A binder for this site on bovine DIS3-like exonuclease 1 (DIS3L) faces a mixed chemical problem. The surface, built mostly from helices and loops, sets nonpolar side chains among charged groups and amides. Covering the former is favorable, but each polar group buried along with them needs a partner to replace the water it loses.

The target sequence is: REDLRKTHLVFSIDPSGCEDVDDTLSVRALDNGNLELGVHIADVTHFVAPHSYIDIEARTRATTYYLADRRYDMLPAILSADVCSLLGGVDRYAVSVMWELDKTSYEIKKVWYGRTIIRSAYKLFYEAAQDLLDGNFSVVKDIPEFKDLDEKSRQAKLEELVWAIRKLTDIARHIRAKRDSCGALELEGVEVRIQLDEKKNIHDLIPKQPLEVHETVAECMILANHWVAKKIWESFPHQALLRRHPPPHQEFFSELRECAKAKGFFIDTRSNKALADSLDNANDPNDPIVNKLLRSMATQAMSNALYFSTGSCAEEEFHHYGLALDKYTHFTSPIRRYSDIIVHRLLMAAIS

The starting binder is a nanobody (VHH): EVQLLESGGGEVQPGGSLRLSCAASGFTFSTYAISWYRQAPGKQREWVSRIHFGGSTYYAESVKGRFTISRDNAKNTLYLQMSSLRAEDTAVYYCARYEYRYSGDEWEYQDVWGQGTLVTVKP

Folding the sequences together gives this model.
Amino acid sequence: REDLRKTHLVFSIDPSGCEDVDDTLSVRALDNGNLELGVHIADVTHFVAPHSYIDIEARTRATTYYLADRRYDMLPAILSADVCSLLGGVDRYAVSVMWELDKTSYEIKKVWYGRTIIRSAYKLFYEAAQDLLDGNFSVVKDIPEFKDLDEKSRQAKLEELVWAIRKLTDIARHIRAKRDSCGALELEGVEVRIQLDEKKNIHDLIPKQPLEVHETVAECMILANHWVAKKIWESFPHQALLRRHPPPHQEFFSELRECAKAKGFFIDTRSNKALADSLDNANDPNDPIVNKLLRSMATQAMSNALYFSTGSCAEEEFHHYGLALDKYTHFTSPIRRYSDIIVHRLLMAAIS
Amino acid sequence: EVQLLESGGGEVQPGGSLRLSCAASGFTFSTYAISWYRQAPGKQREWVSRIHFGGSTYYAESVKGRFTISRDNAKNTLYLQMSSLRAEDTAVYYCARYEYRYSGDEWEYQDVWGQGTLVTVKP
Repeated sequence: REDLRKTHLVFSIDPSGCEDVDDTLSVRALDNGNLELGVHIADVTHFVAPHSYIDIEARTRATTYYLADRRYDMLPAILSADVCSLLGGVDRYAVSVMWELDKTSYEIKKVWYGRTIIRSAYKLFYEAAQDLLDGNFSVVKDIPEFKDLDEKSRQAKLEELVWAIRKLTDIARHIRAKRDSCGALELEGVEVRIQLDEKKNIHDLIPKQPLEVHETVAECMILANHWVAKKIWESFPHQALLRRHPPPHQEFFSELRECAKAKGFFIDTRSNKALADSLDNANDPNDPIVNKLLRSMATQAMSNALYFSTGSCAEEEFHHYGLALDKYTHFTSPIRRYSDIIVHRLLMAAIS
Repeated sequence: EVQLLESGGGEVQPGGSLRLSCAASGFTFSTYAISWYRQAPGKQREWVSRIHFGGSTYYAESVKGRFTISRDNAKNTLYLQMSSLRAEDTAVYYCARYEYRYSGDEWEYQDVWGQGTLVTVKP
């Protein structure tokens, strides 16, 4: 295990009150001027042996479910909320992916995979991280890790953390822009469809707008899932567990195309890129809900994403349509998804 | 808890019929497109049929004219009426809901699948 506790500022960003912390992030400048981006994931496989009673129960549950008044955990609470959870201020085992990036272009120069020891310095919630990103430092009073510091120490640590969040966000913007140029989609979820079904009174149901730090975290996780998918496929070309998203059948878009035409827009469904560009251009300056409606109808038209073994289909079929990636898997949520535990075991085998 | 639970599978002779059901709970069923998939042993999972939340229905070419998808939004239940069954229809049948929302480390896709129901068409 590589010990990152003294050399890396590692922190998490999650919903307020989250106790099952799967993922943490780091970014630092290297001596050669390049950047190191790190994604550090709960090392569930250290605590959950294959075919153990806990493993069999987790496999049966397959994922953690959340209810309005409670949650239904895949793993026992001591594992999910404590020993596996990457909680702040405690030493934890992690499985890490670390990339060296060019300081200017963010081109990936190297990648490293391994088991690590981390100590998360901050357990942030998304709203606090967003305030820090935006320069709204009144949130410092709400960050417990700053509570007992003198002003000099607090200011130094604040500057360090703000730099890290801003750098992660700048990297995430670059990664997303590259995927957008390849046809990555921006879609609308069920909450938008529910609001549109009630649109005669929609003003009473407008949800909170997503924060940019949600996308910062998501892009880092997507990158890790993509690179782990490539790594395990290279080692196990016929037995890797990947995740694909097939192109939708063209007939599924008929409702979208008809609705868009009625609003004066042409939606080109012939490719990822054509669809993404058409949706980006379908804006009514007098009615911002039109674009959201069209993206929600595009969501309805999507095929389901599928887990698969790489031996079960040709490499051309591995593509993830919605994300515009040639290889993808799930790696970054092993506390709540059993497929991620399988992927961690494959990764450990691939690097041993 | 978001759940999909398939039922109605079993053994049938070639040319026979079965009706599969998928009971949904824990979400607003009427606002989702829902699909049937199937997986034969040693093969990848393949799409069979889909019904959109507006009622439009779609079928894979291999099942057109033989299978009929329907939904009962009052009962939160998806159906697949299968007729003129063939040996190549032998598979585990799954219902699936497609979801786009944030779920930890991903914004775009979270699928919900049932555990499946086995359909065996005897030679």

The variants below form a ranked series, each made from the best design so far and compared with it. However reasonable they look, all structures and binding effects are computed, and none is measured. Residues are numbered sequentially along each chain, without an antibody numbering scheme.

## Design 1: p.Phe53Gln

Binder Phe53, in the second complementarity-determining region (CDR2), rests against target Gln300 and hydrogen-bonds to it through its own backbone. With glutamine here, predicted affinity is lower, and the starting design is kept. The variant cannot be placed reliably on the target, so its contacts are unknown. A flexible amide may be a poor replacement for the ring's broad packing surface.

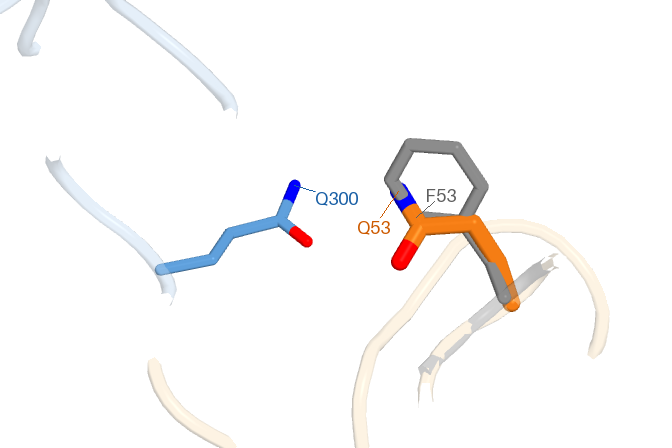
The p.Phe53Gln substitution beside target Gln300, with the old binder laid onto the new pose, the old side chain in gray, the new in orange and the target in blue. These views use one predicted model apiece and draw its polar contacts as dashes; the description keeps to bonds found in a majority of the models.

## Design 2: p.Phe53His

Histidine puts a smaller, more polar ring where binder Phe53 meets target Gln300. Predicted affinity decreases, so phenylalanine stays. No dependable binding geometry emerges, but the result suggests that aromaticity alone is insufficient, and that ring size or hydrophobicity matters.

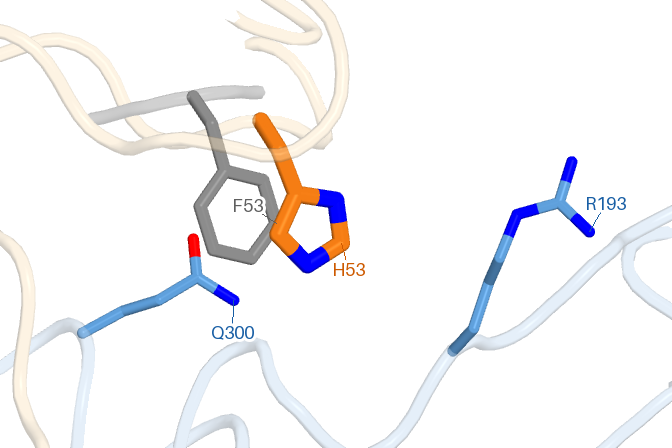
The p.Phe53His substitution, with target Arg193 and Gln300.

## Design 3: p.Phe53Trp

Tryptophan replaces the same phenyl ring, lying against target Gln300, with a larger indole. The substitution is predicted to be beneficial, and this becomes the best design so far.

Trp53 keeps the packing and backbone hydrogen bond with Gln300, adds a further hydrogen bond to it, and reaches target Arg193. Elsewhere, binder Thr31 now meets target Ile194, and binder Trp107 meets target Glu215 and Ala218, while binder Asp105 and Asp111 lose packing against target Met221 and Asn304, respectively. Taken together, the variants at position 53 suggest that a large, flat side chain best spans the space between Arg193 and Gln300.

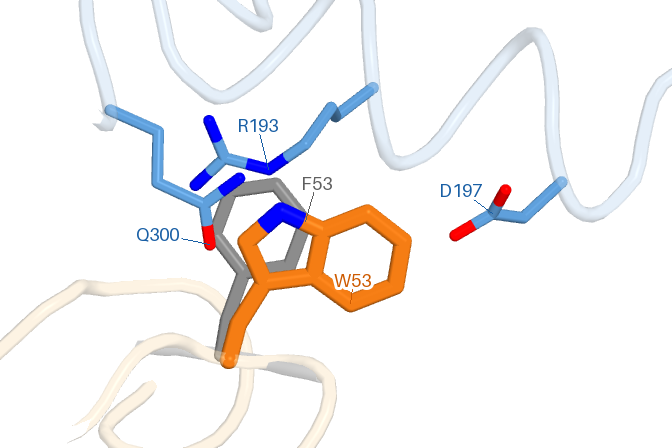
The p.Phe53Trp substitution, with target Arg193, Asp197 and Gln300.

## Design 4: p.Tyr102Phe

In the design carrying Trp53, CDR3 residue Tyr102 hydrogen-bonds to target Tyr126 and lies against target His214. Phenylalanine removes only the hydroxyl. Predicted affinity is much lower, and tyrosine is retained. The lost hydrogen bond could contribute, as could a change in the loop's shape or solvation, but the modelled complex is too uncertain to distinguish these causes.

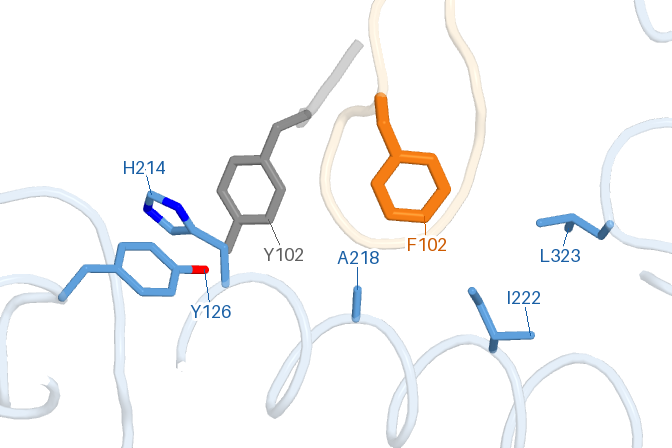
The p.Tyr102Phe substitution, with target Tyr126, His214, Ala218, Ile222 and Leu323.

## Design 5: p.Tyr58Trp

Tyr58 of CDR2 sits against target Glu251 and Phe252. Enlarging it to tryptophan is predicted to be strongly deleterious, and the substitution is dropped. With no trustworthy placement of the binder, the reason is conjectural: this helical patch may accommodate a phenol ring more readily than the wider indole.

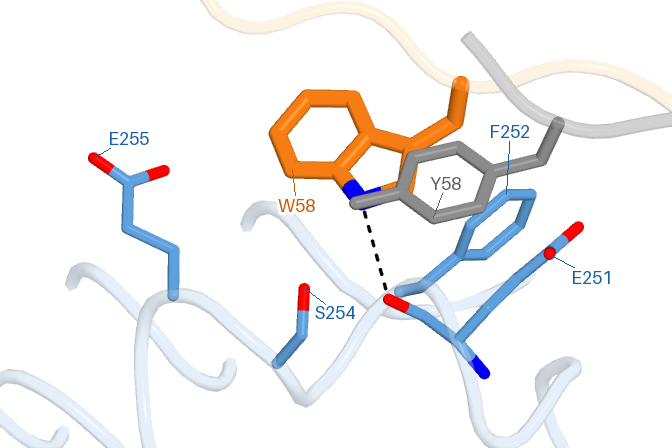
The p.Tyr58Trp substitution, with target Glu251, Phe252, Ser254 and Glu255.

## Design 6: p.Tyr32Arg

Arginine takes the place of CDR1 residue Tyr32, which covers target Val190. Predicted affinity decreases sharply, leaving the best design so far unchanged. The binder's position is poorly defined. A flexible, charged side chain is probably a worse partner than an aromatic ring for the valine's methyl groups.

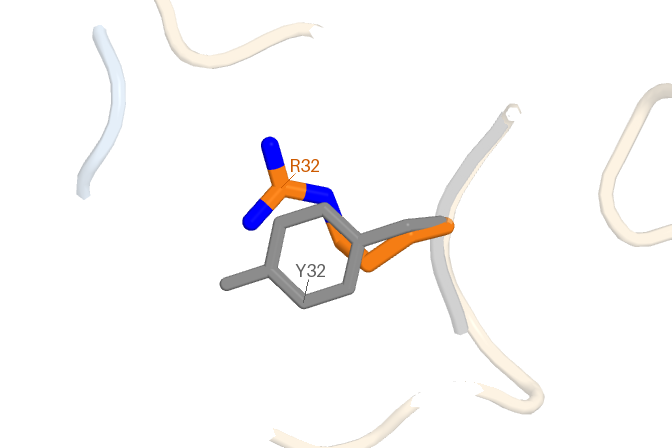
The p.Tyr32Arg substitution, with the old binder laid onto the new pose and no target residue near enough to draw.

## Design 7: p.Trp107Tyr

CDR3 residue Trp107 contacts target Pro210, Glu215 and Ala218. When it becomes tyrosine, predicted affinity increases, and the substitution is carried forward with Trp53.

Tyr107 still touches Ala218 but trades the other partners for target Ile222 and Leu323, which suggests that the smaller ring settles better into this nonpolar patch. Binder Tyr102 gains contact with Glu215 and loses its hydrogen bond to target Tyr126, so that bond appears dispensable, at least here. The hydrogen bond from binder Glu106 to target Thr332 also disappears.

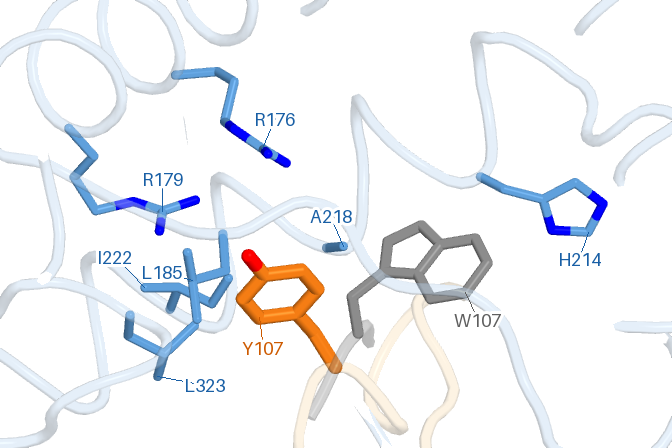
The p.Trp107Tyr substitution, with target residues including Leu185, His214, Ala218, Ile222 and Leu323.

## Design 8: p.Ala33Thr

Ala33 of CDR1 only grazes target Gln300, and threonine adds a hydroxyl and a methyl group to it. Predicted affinity is far lower, so alanine remains. The model offers no credible arrangement of the complex. One possibility is that a branched side chain crowds Gln300 or the neighboring binder loops, since a light contact need not imply spare room.

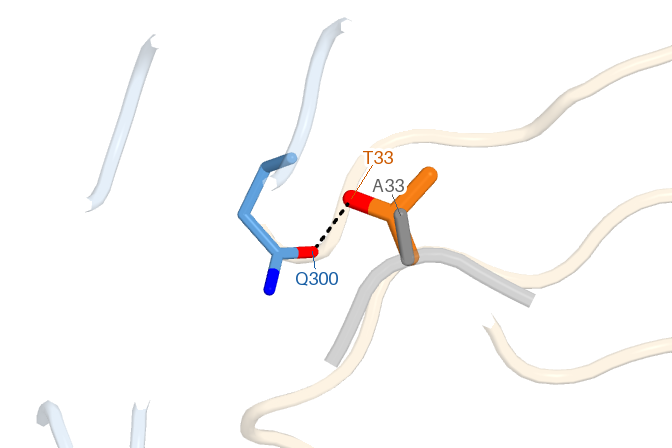
The p.Ala33Thr substitution, with target Gln300.

## Design 9: p.Tyr107His

Histidine replaces binder Tyr107, which nestles against target Ala218, Ile222 and Leu323. The change is predicted to be highly deleterious and is not kept.

The binder adopts a different pose, in which His107 touches target His214 and Glu215 and hydrogen-bonds to the latter. That bond seems not to repay the lost nonpolar packing. Of the three rings tried here, tyrosine plausibly fits best, tryptophan being too bulky and histidine too small and polar.

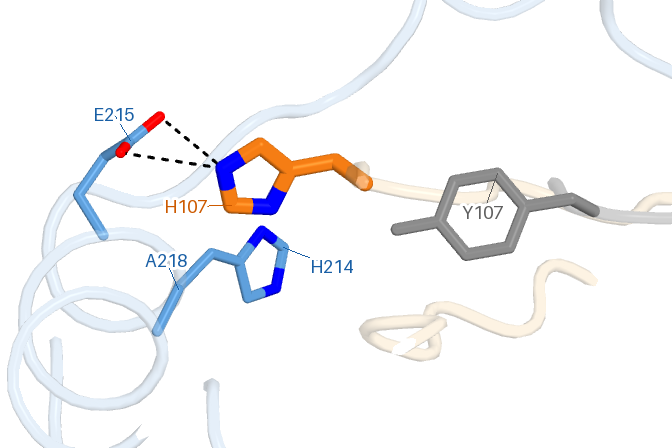
The p.Tyr107His substitution, with target His214, Glu215 and Ala218 and the old binder laid onto the new pose.

## Design 10: p.Arg97Tyr

Arg97, at the base of CDR3, makes only marginal contact with target Asn304. Predicted affinity is lower with tyrosine, and arginine stays.

The pose shifts, and the backbone of Tyr97 hydrogen-bonds to Asn304. Binder Glu1, Gln44 and Tyr98 gain contacts, but binder Trp53 no longer packs against target Gln300, binder Tyr102 leaves target Glu215, and binder Asp105 loses a salt bridge to target Arg336. The cost may lie in this wider rearrangement.

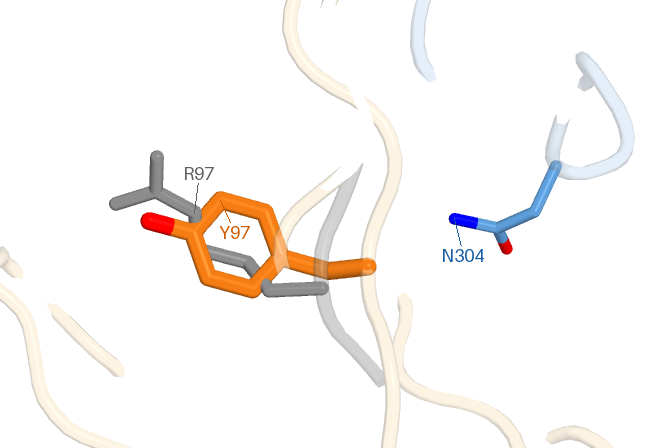
The p.Arg97Tyr substitution, with target Asn304.

## Design 11: p.Thr31Ala

Thr31 of CDR1 touches target Ile194, and its backbone hydrogen-bonds to target Arg193. With the side chain trimmed to alanine, predicted affinity is higher, and Ala31 joins Trp53 and Tyr107 in the best design so far.

Both contacts persist, so neither appears to need threonine's extra atoms. Binder Glu108 also gains a hydrogen bond to target Tyr328. The local contacts do not explain the improvement, although removing a hydroxyl near Ile194 might ease desolvation.

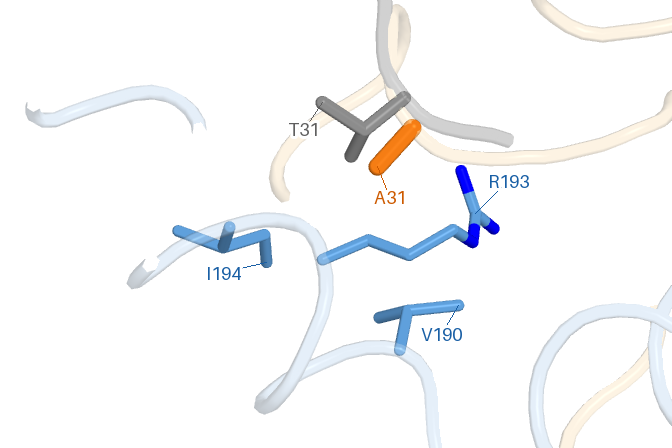
The p.Thr31Ala substitution, with target Val190, Arg193 and Ile194.

## Design 12: p.Ser103Asn

Ser103 of CDR3 has no persistent contact with the target. On its replacement by asparagine, predicted affinity decreases, and serine is retained.

Asn103 merely brushes target Arg336 and Arg337. Binder Glu1 gains interactions with target Arg70 and Tyr72, but hydrogen bonds from binder Ala33 to target Gln300 and from binder Tyr37 to the target Asn304 backbone are lost, as is the contact of binder Gln44 with target Ser312. The effect is probably indirect, perhaps acting through loop conformation.

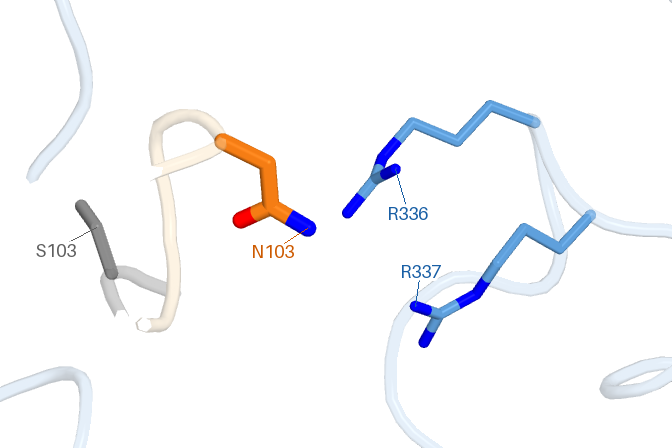
The p.Ser103Asn substitution, with target Arg336 and Arg337 and the old binder laid onto the new pose.

## Design 13: p.Tyr58Asn

Asparagine puts a short amide where binder Tyr58 lies against target Glu251 and Phe252. Predicted affinity is much lower, so the tyrosine is kept.

Asn58 touches the same two residues, though it has less surface to offer. The binder's N-terminus gains contacts, while binder His52 loses its packing against Phe252, and binder Tyr37 and Arg50 lose hydrogen bonds to target Asn304 and Met302, respectively. With larger and smaller replacements both disfavored, tyrosine seems to have the shape that supports this cluster.

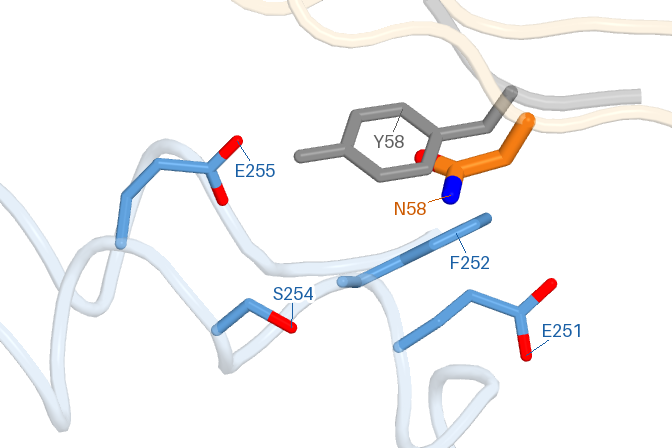
The p.Tyr58Asn substitution, with target Glu251, Phe252, Ser254 and Glu255.

## Design 14: p.Arg50Asp

Arg50 of CDR2 lies against target Phe252 and hydrogen-bonds to the target backbone at Gln300 and Met302. Reversing its charge with aspartate is predicted to be severely deleterious, and arginine remains. No reliable complex is obtained. Aspartate is short and cannot donate hydrogen bonds to backbone carbonyls, so it probably fills neither of arginine's roles.

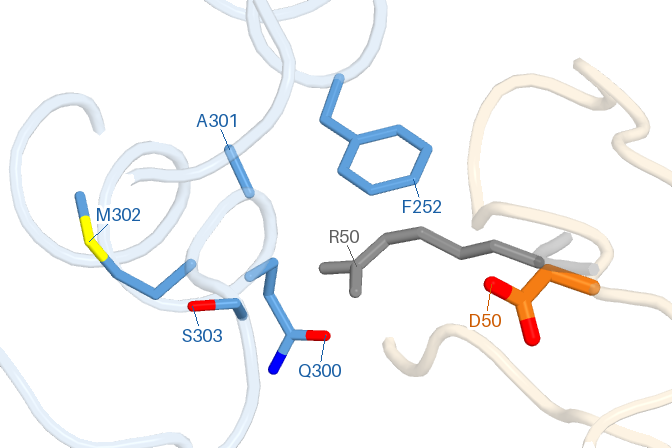
The p.Arg50Asp substitution, with target Phe252, Gln300, Ala301, Met302 and Ser303.

## The resulting interface

The best design overall is design 11, p.Thr31Ala + p.Phe53Trp + p.Trp107Tyr. Its predicted affinity is much higher than that of the start, and its interface is modelled with moderate confidence.

Its sequence is: EVQLLESGGGEVQPGGSLRLSCAASGFTFSAYAISWYRQAPGKQREWVSRIHWGGSTYYAESVKGRFTISRDNAKNTLYLQMSSLRAEDTAVYYCARYEYRYSGDEYEYQDVWGQGTLVTVKP

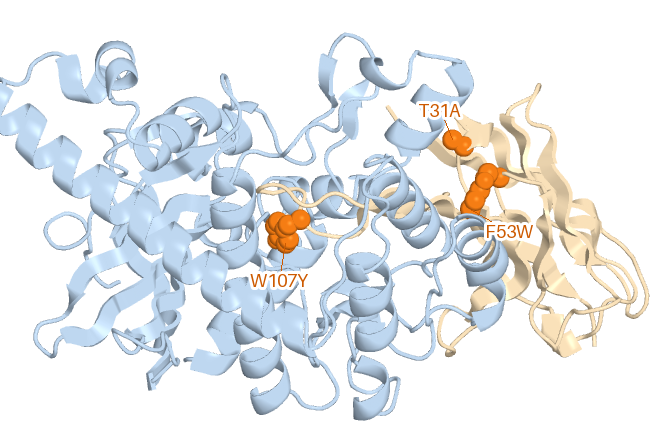
The whole final complex, with the target in pale blue, the binder in pale orange and the side chains of Ala31, Trp53 and Tyr107 as orange spheres.

The predictions favor aromatic side chains sized to each patch: tryptophan at binder position 53 against target Arg193 and Gln300, tyrosine at 107 beside target Ala218, tyrosine at 58 against target Glu251 and Phe252, and tyrosine at 32 over target Val190. They also favor arginine at 50 as a long hydrogen-bond donor to the target backbone, and small residues at 31 and 33, where the binder's backbone makes the hydrogen bonds. In the final model, binder Tyr98 and Tyr109 add broad packing, and binder Glu108 and Asp111 form salt bridges with target Arg243, although no substitution tests these positions.

The predictions argue against small polar replacements for the packing rings, tryptophan at 58 or 107, branching at 33 and charge reversal at 50. They also favor keeping binder Arg97, Tyr102 and Ser103 over the alternatives tried, even though these side chains make no steady contact with the target in the final model.